The target is a thioredoxin fold domain-containing protein from Haloferacales.

Target sequence: MTVRLLDFYADWCGPCKTQDPILEEVKEAFGDAFELQKVNVDEEQDVANQYQVRSLPTLIVENDDGVVDRFVGVTQKGDIEAALTEAGA

Starting binder sequence: GKPLTKEDYMYESRKVYIEQARTDPDLREIYRDMLQEYIRYFERKGKVEAAREMREAFDEVMAIQ

Folding the sequences together gives this model.
């Protein structure tokens, strides 16, 4: 099972910067159990549209079966880690 | 549909910022500061109605408690 966390952000999005250290903690805890994919919505508009992202930051957890969870706004470590575990990480 | 612009994201994100500021006091200050930047942005662009809506969101965050 391939587990991915998609982090939708923009360079002008201050709260997205608040999300970054939280994601670093999650990556330290889970290691290679998931792939972190950062998606700059100004550069990858098609991807943001594909996932119907309308606000920033937005996190999407998915695996081979599809989207498992979606979080809008700054999201805390516990919720992210629960979603990664649910996805198979 | 069309890809969202920077202004579209700013407009839609204000709703999320208000809601999260109600449940997380630590985020209130962050979102207050960002909404103030959004007010300035729309004022510089001459977008009076958008600036007013950002001010309303700013005021909502400031009224929490």
């Amino acid at each position: 099972m391939t587990v991915r966390l998609l982090d939708f952000y923009a360079d002008w999005c201050g709260p997205c910067k608040t999300q970054d250290p939280i994601l670093e903690e999650v990556k330290e805890a889970f290691g290679d159990a998931f792939e972190l994919q950062k998606v700059n919505v100004d550069e990858e508009q098609d991807v943001a549209n594909q996932y119907q992202v309308r606000s920033l930051p937005t996190l999407i957890v998915e695996n081979d079966d599809g989207v498992v969870d979606r979080f809008v706004g700054v999201t805390q470590k516990g919720d992210i880690e629960a979603a990664l575990t649910e996805a198979g990480a | 549909g069309k890809p969202l612009t920077k202004e579209d994201y700013m407009y839609e994100s204000r709703k999320v910022y208000i809601e999260q500021a109600r449940t997380d006091p630590d985020l209130r200050e962050i979102y207050r500061d960002m909404l103030q930047e959004y007010i300035r942005y729309f004022e510089r662009k001459g977008k009076v109605e958008a600036a007013r809506e950002m001010r309303e969101a700013f005021d909502e965050v400031m009224a929490i408690q």

All structures and binding effects described here are computed predictions, not measurements.

## Trial 1: Y17F

Q: Binder Y17, in helix 1, rests against target P15 and hydrogen-bonds to the backbone of target L56. Is Y17F predicted to enhance binding?

A: No, it reduces predicted binding, so the starting design remains the template, meaning the best design so far. F17 still meets P15 but cannot form the hydrogen bond, and binder S13 loses its packing against target S55. The hydroxyl probably anchors the ring to the target backbone.

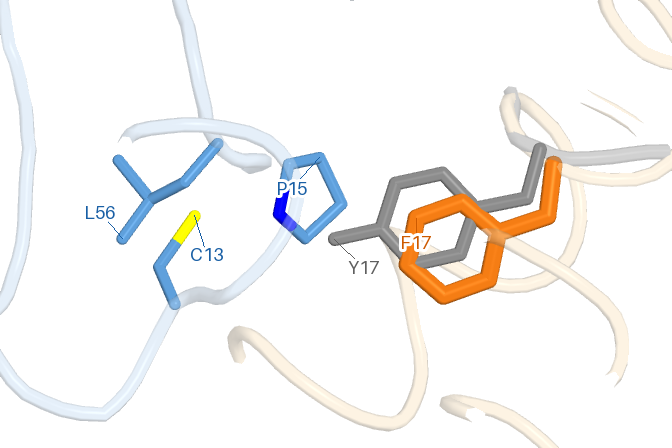
Y17F near target C13, P15 and L56, with the old side chain gray, the new one orange and target residues blue. These views use one predicted model apiece and draw its polar contacts as dashes; the discussion ignores those that don't recur across predictions.

## Trial 2: S13G

Q: Binder S13, in helix 1, contacts target S55 and hydrogen-bonds to the target's L56 backbone. Does S13G sacrifice predicted binding strength?

A: Yes, predicted strength is sacrificed. G13 only grazes S55, and the hydrogen bond is gone. That loss is the likely cause, though glycine's flexibility may also weaken the helix.

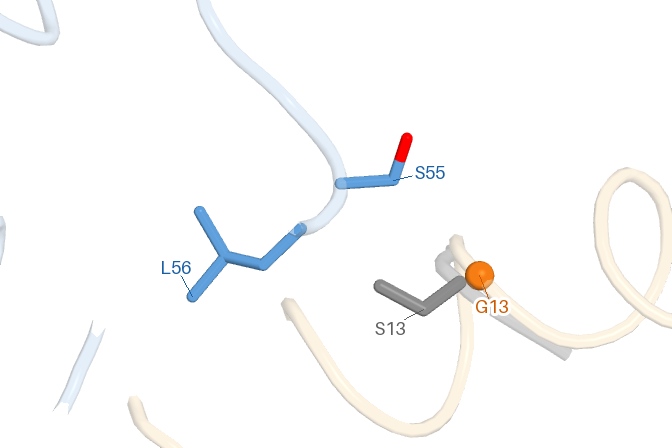
S13G beside target S55 and L56.

## Trial 3: Y9W

Q: Binder Y9, in helix 1, nestles among target W12, V41, V53, R54, S55 and L56. Rate Y9W for predicted binding: helps, hurts, or neutral?

A: It hurts badly in the model. W9 keeps those neighbours and adds target A48, but binder E12 loses its salt bridge to target R54. The larger ring may fit only by disturbing its surroundings.

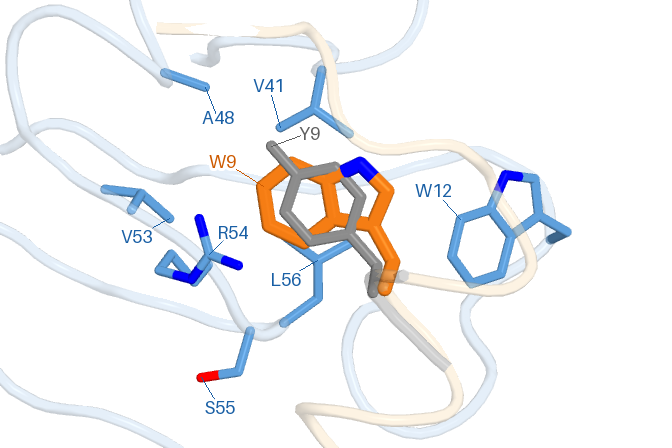
Y9W among target W12, V41, A48, V53, R54, S55 and L56.

## Trial 4: P3T

Q: Binder P3, in the N-terminal loop, lies against target Q45. Does P3T make the modelled association less stable?

A: No, modelled stability is about the same, and the template keeps proline. T3 retains Q45 and hydrogen-bonds to target N49. Binder Q20 gains a hydrogen bond to the target's V72 backbone, while binder D24 loses its bond to target Q76. These changes may offset one another or simply matter little.

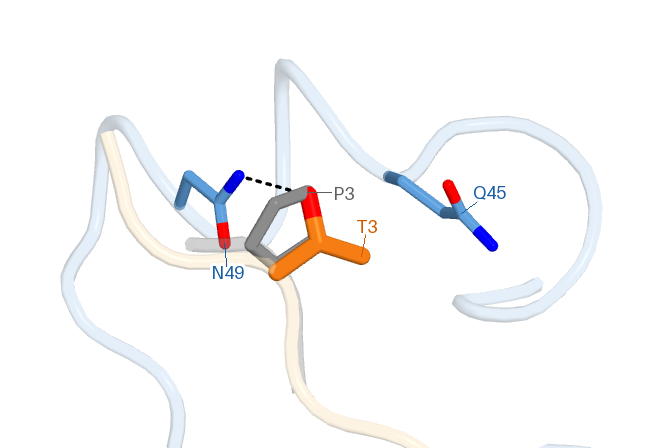
P3T beside target Q45 and N49.

## Trial 5: D24E

Q: Binder D24, in the loop between helices 1 and 2, hydrogen-bonds to target Q76. D24E: keep or toss, going by predicted binding?

A: Keep; predicted binding improves, and D24E enters the template. E24 gives up the hydrogen bond and only brushes Q76, so the contacts do not explain the gain.

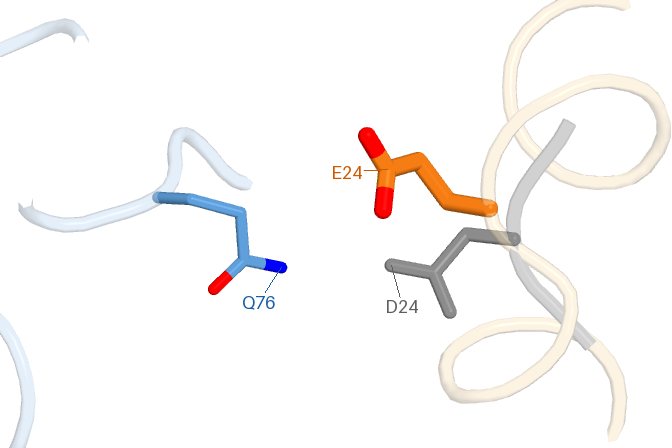
D24E beside target Q76.

## Trial 6: Y31W

Q: Binder Y31, in helix 2, sits against target P15 and V74 and hydrogen-bonds to the V74 backbone. What is the predicted binding outcome of Y31W?

A: Severely impaired binding is predicted. W31 still contacts both residues but lacks the hydrogen bond. Binder I30 loses contact with target P15, while binder Q20 gains packing against V74. The bulkier indole probably cannot place its donor where the tyrosine hydroxyl sits.

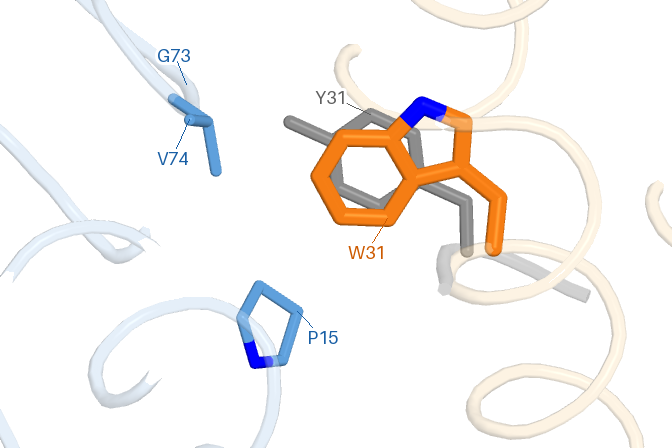
Y31W near target P15, G73 and V74.

## Trial 7: Y31I

Q: The template's Y31 spans target P15 and V74, bonding to the latter's backbone. Is Y31I expected to enhance binding?

A: No, it greatly reduces predicted binding. I31 makes no lasting contact with the target, and binder M34 loses its packing against target G14. Isoleucine is hydrophobic but appears too short, and it has no hydroxyl to offer the backbone.

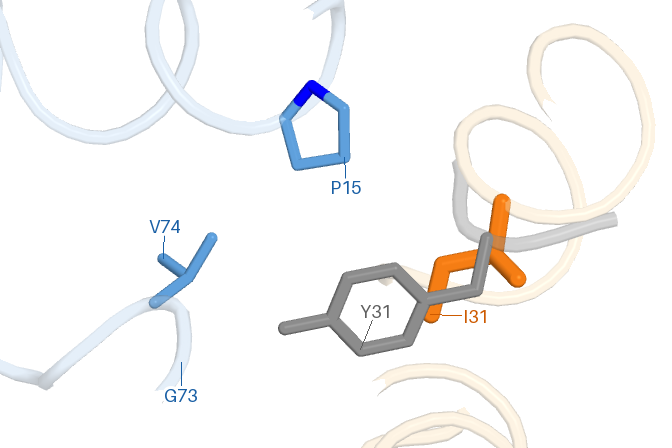
Y31I near target P15, G73 and V74.

## Trial 8: Y9D

Q: Binder Y9 occupies the patch formed by target W12, V41 and V53 through L56. Does Y9D sacrifice computed binding strength?

A: Yes, computed strength falls sharply. D9 keeps only W12 as a packing partner, although it hydrogen-bonds to the L56 backbone. Binder S13 and Y17 lose their own bonds to that backbone, binder E12 loses its salt bridge to target R54, and binder L4 gains contact with L56. A small, charged side chain probably leaves this largely nonpolar patch unfilled and upsets the neighbouring bonds.

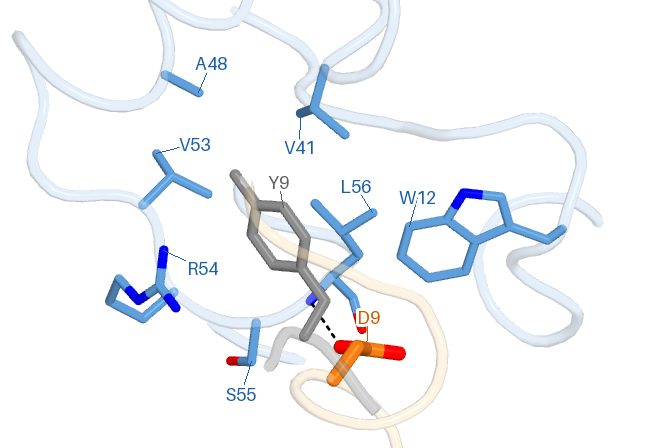
Y9D among target W12, V41, A48, V53, R54, S55 and L56.

## Trial 9: Q20V

Q: Binder Q20, in helix 1, lies over target G73 and hydrogen-bonds to the target's V74 backbone. Rate Q20V for predicted binding: helps, hurts, or neutral?

A: It hurts predicted binding greatly. V20 merely skims target V72, G73 and V74. Glutamine's reach and polar amide seem necessary to engage this stretch of backbone, and valine has neither.

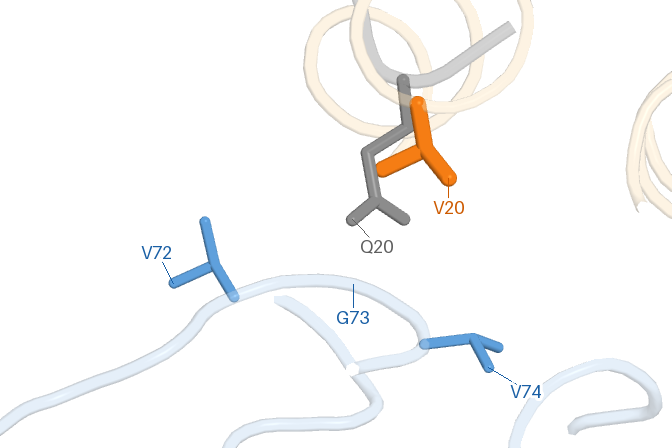
Q20V beside target V72, G73 and V74.

## Trial 10: K2R

Q: Binder K2, in the N-terminal loop, makes only glancing contact with target N49. Does K2R make the predicted association less stable?

A: No, predicted stability is about the same, and lysine stays. R2 is just as loosely engaged with N49. Exchanging positive side chains at the edge of the interface probably changes little for the target.

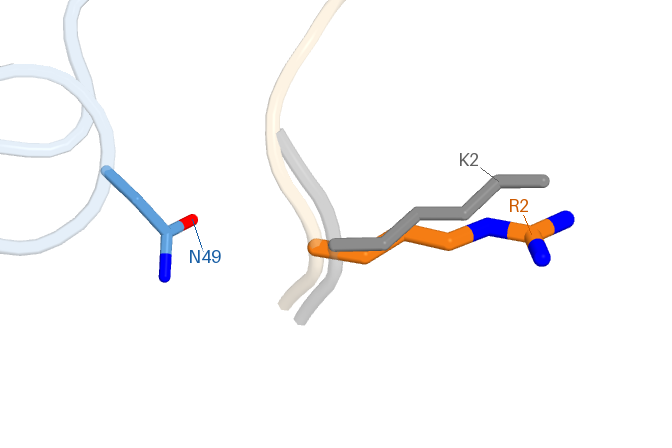
K2R near target N49.

## Trial 11: V16A

Q: Binder V16, in helix 1, makes a hydrophobic contact with target V72. V16A: keep or toss, going by modelled binding?

A: Toss; modelled binding worsens. A16 hardly reaches V72, and the backbone of binder G1 loses a hydrogen bond to target N49. Trimming valine's methyl groups likely opens a gap between the nonpolar surfaces.

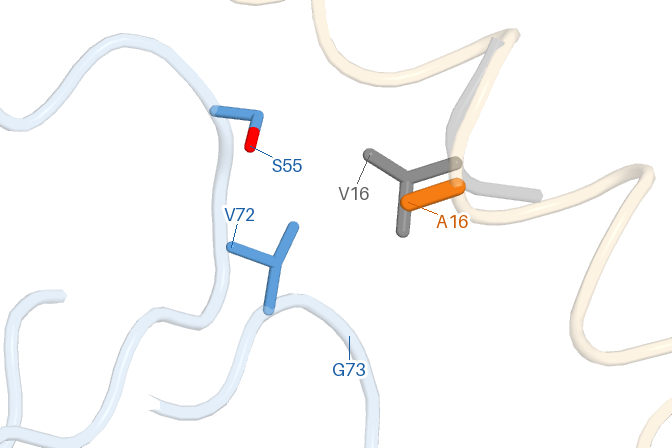
V16A near target S55, V72 and G73.

## Trial 12: K2E

Q: Binder K2 carries a positive charge and just brushes target N49. What is the predicted binding outcome of K2E?

A: Essentially unchanged binding is predicted, and the template stands. E2 has the same faint contact with N49. Since lysine, arginine and glutamate fare alike, charge appears unimportant here.

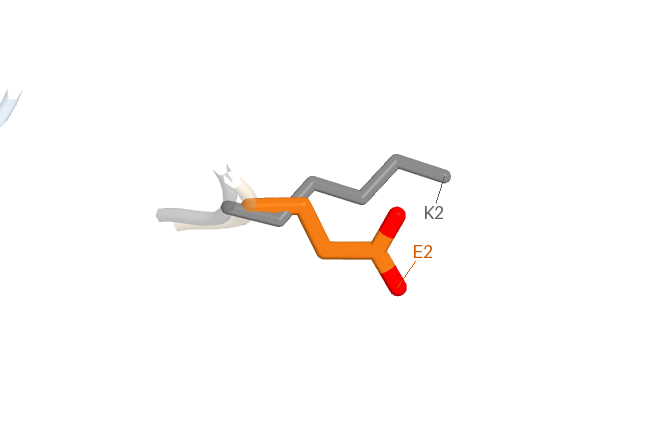
K2E, with no target residue near enough to be shown.

## Trial 13: P3Y

Q: The template's loop residue P3 touches target Q45. Is P3Y predicted to enhance binding?

A: Yes, it enhances predicted binding, and the template now carries P3Y+D24E. Y3 lies across target Q45, D46 and N49 and hydrogen-bonds to D46, while binder G1 loses its backbone bond to N49. Threonine also adds a hydrogen bond here without benefit, so the ring's broader coverage of this target helix is the likelier explanation.

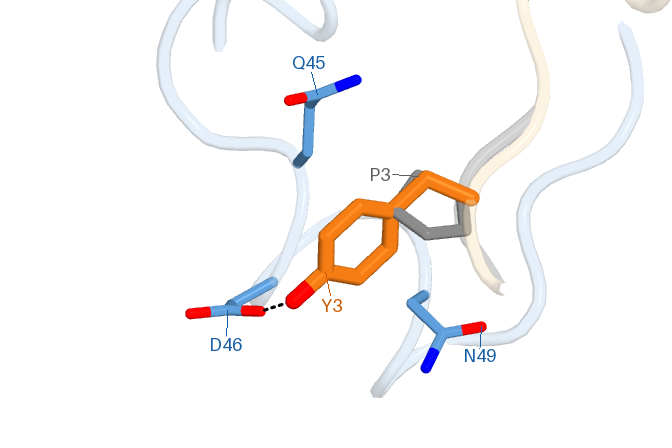
P3Y beside target Q45, D46 and N49.

## Trial 14: T5R

Q: Binder T5, in the loop before helix 1, has no persistent contact with the target. Does T5R sacrifice expected binding strength?

A: No, expected strength is preserved, though with no gain the template keeps threonine. R5 finds no stable partner on the target either. Binder Y3 loses its hydrogen bond to target D46, which suggests that this bond contributes little.

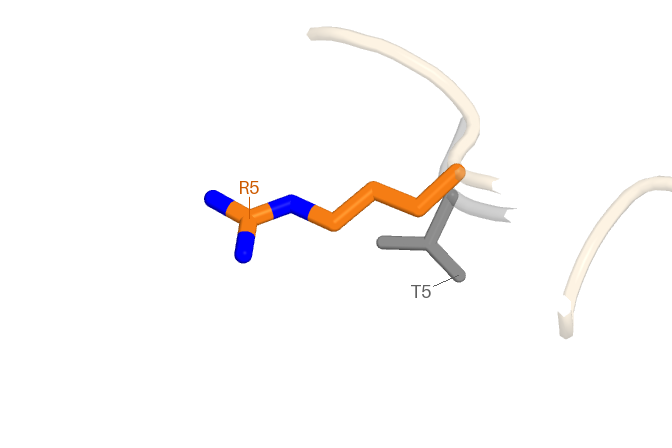
T5R, with no target residue close enough to appear.

## Trial 15: E24L

Q: Binder E24, in the loop after helix 1, lightly touches target Q76. Rate E24L for predicted binding: helps, hurts, or neutral?

A: Neutral in the model, so E24 stays. L24 only grazes target V74 and Q76. Because uncharged leucine does about as well as glutamate, the earlier gain may come from removing aspartate, perhaps through an effect on the loop's shape.

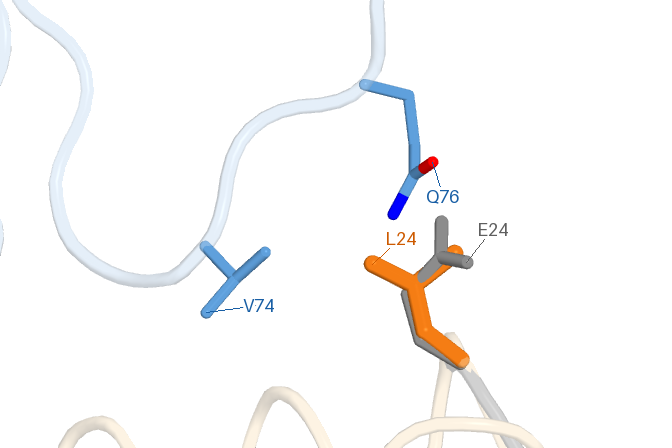
E24L near target V74 and Q76.

## Trial 16: Y17I

Q: Binder Y17 sets its ring against target P15 and bonds to the target's L56 backbone. Does Y17I make the modelled association less stable?

A: Yes, the modelled association becomes far less stable. I17 has no consistent target contact, and binder M34 loses its packing against target C13 and G14. Phenylalanine's milder penalty suggests that the ring and the hydroxyl each contribute.

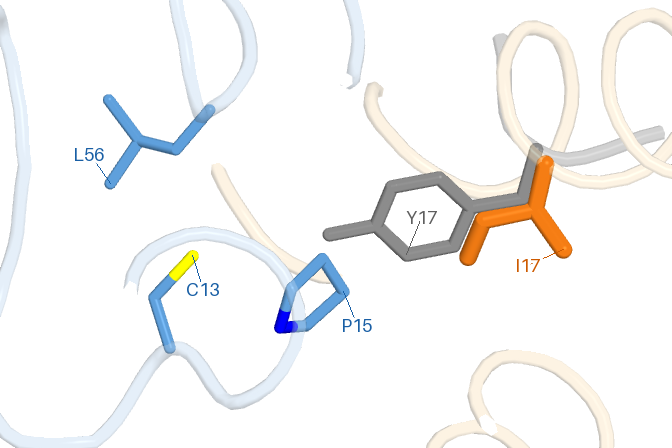
Y17I near target C13, P15 and L56.

## Trial 17: M34E

Q: Binder M34, in helix 2, leans on target C13, G14 and P15. M34E: keep or toss, going by predicted binding?

A: Keep; predicted binding improves, and M34E joins the template. E34 holds on to P15 and trades the other packing for a hydrogen bond to the G14 backbone. G14 begins a target helix, where exposed backbone NH groups and a partial positive charge probably suit a carboxylate.

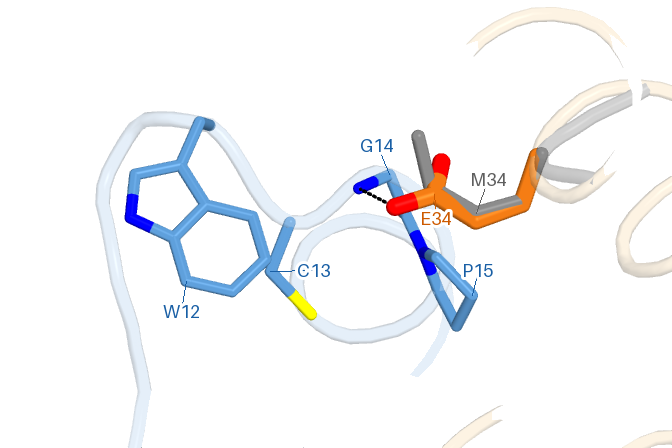
M34E beside target W12, C13, G14 and P15.

## Trial 18: E12D

Q: Binder E12, in helix 1, lies alongside target R54 and forms a salt bridge with it. What is the predicted binding outcome of E12D?

A: Predicted binding is about the same, and the template keeps glutamate. D12 preserves both the packing and the salt bridge. The long, flexible arginine can probably accommodate the shorter acid.

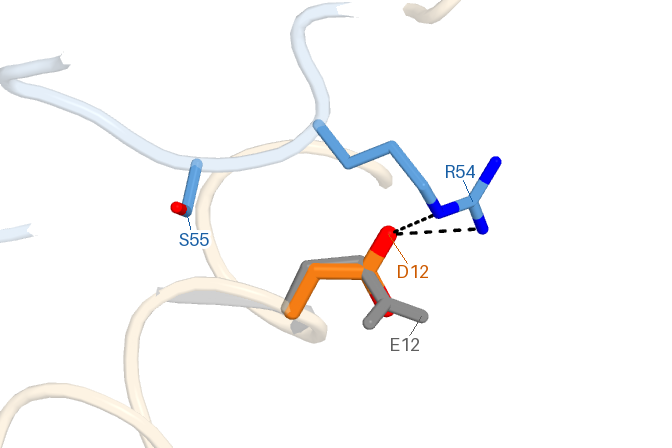
E12D beside target R54 and S55.

## The resulting design

The best design overall is P3Y+D24E+M34E. It is predicted to bind far better than the starting design, and its interface is modelled with confidence.

Final binder sequence: GKYLTKEDYMYESRKVYIEQARTEPDLREIYRDELQEYIRYFERKGKVEAAREMREAFDEVMAIQ

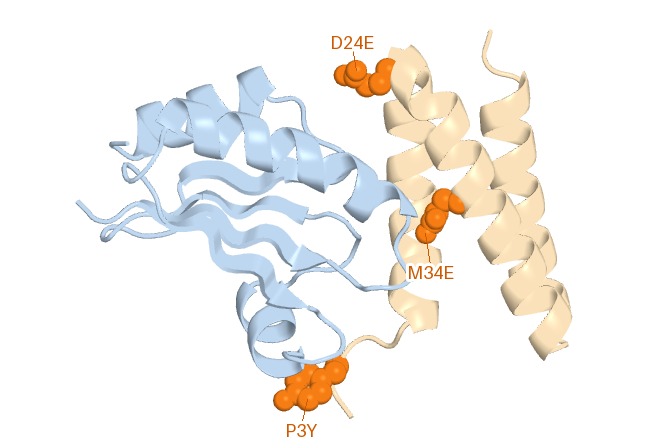
The whole final complex, with the target pale blue, the binder pale orange and the side chains of P3Y+D24E+M34E as orange spheres.

## What this target wants

The predictions favor a binder that covers the target's nonpolar patches while hydrogen-bonding to its backbone. Binder Y9, Y17, Q20 and Y31 appear to carry the interface. Y9 fills the patch around target W12, V41 and V53 through L56. Binder Y17 and Y31 both meet target P15 and direct their hydroxyls to the backbones of target L56 and V74, respectively. Binder Q20 supplies a long, polar side chain that also reaches the V74 backbone.

In support, the models favor a small hydroxyl at binder position 13, valine's hydrophobic bulk at 16, and accept either acid at 12, opposite target R54. Predicted gains come from tyrosine at binder position 3, glutamate at 34 facing the start of a target helix, and replacing aspartate at 24, where glutamate and leucine fare alike. Binder positions 2 and 5 tolerate the mutations tried.

The predictions argue against shortening the central side chains, removing their hydrogen bonds to the target backbone, putting aspartate at binder position 9, or enlarging binder Y9 or Y31 to tryptophan.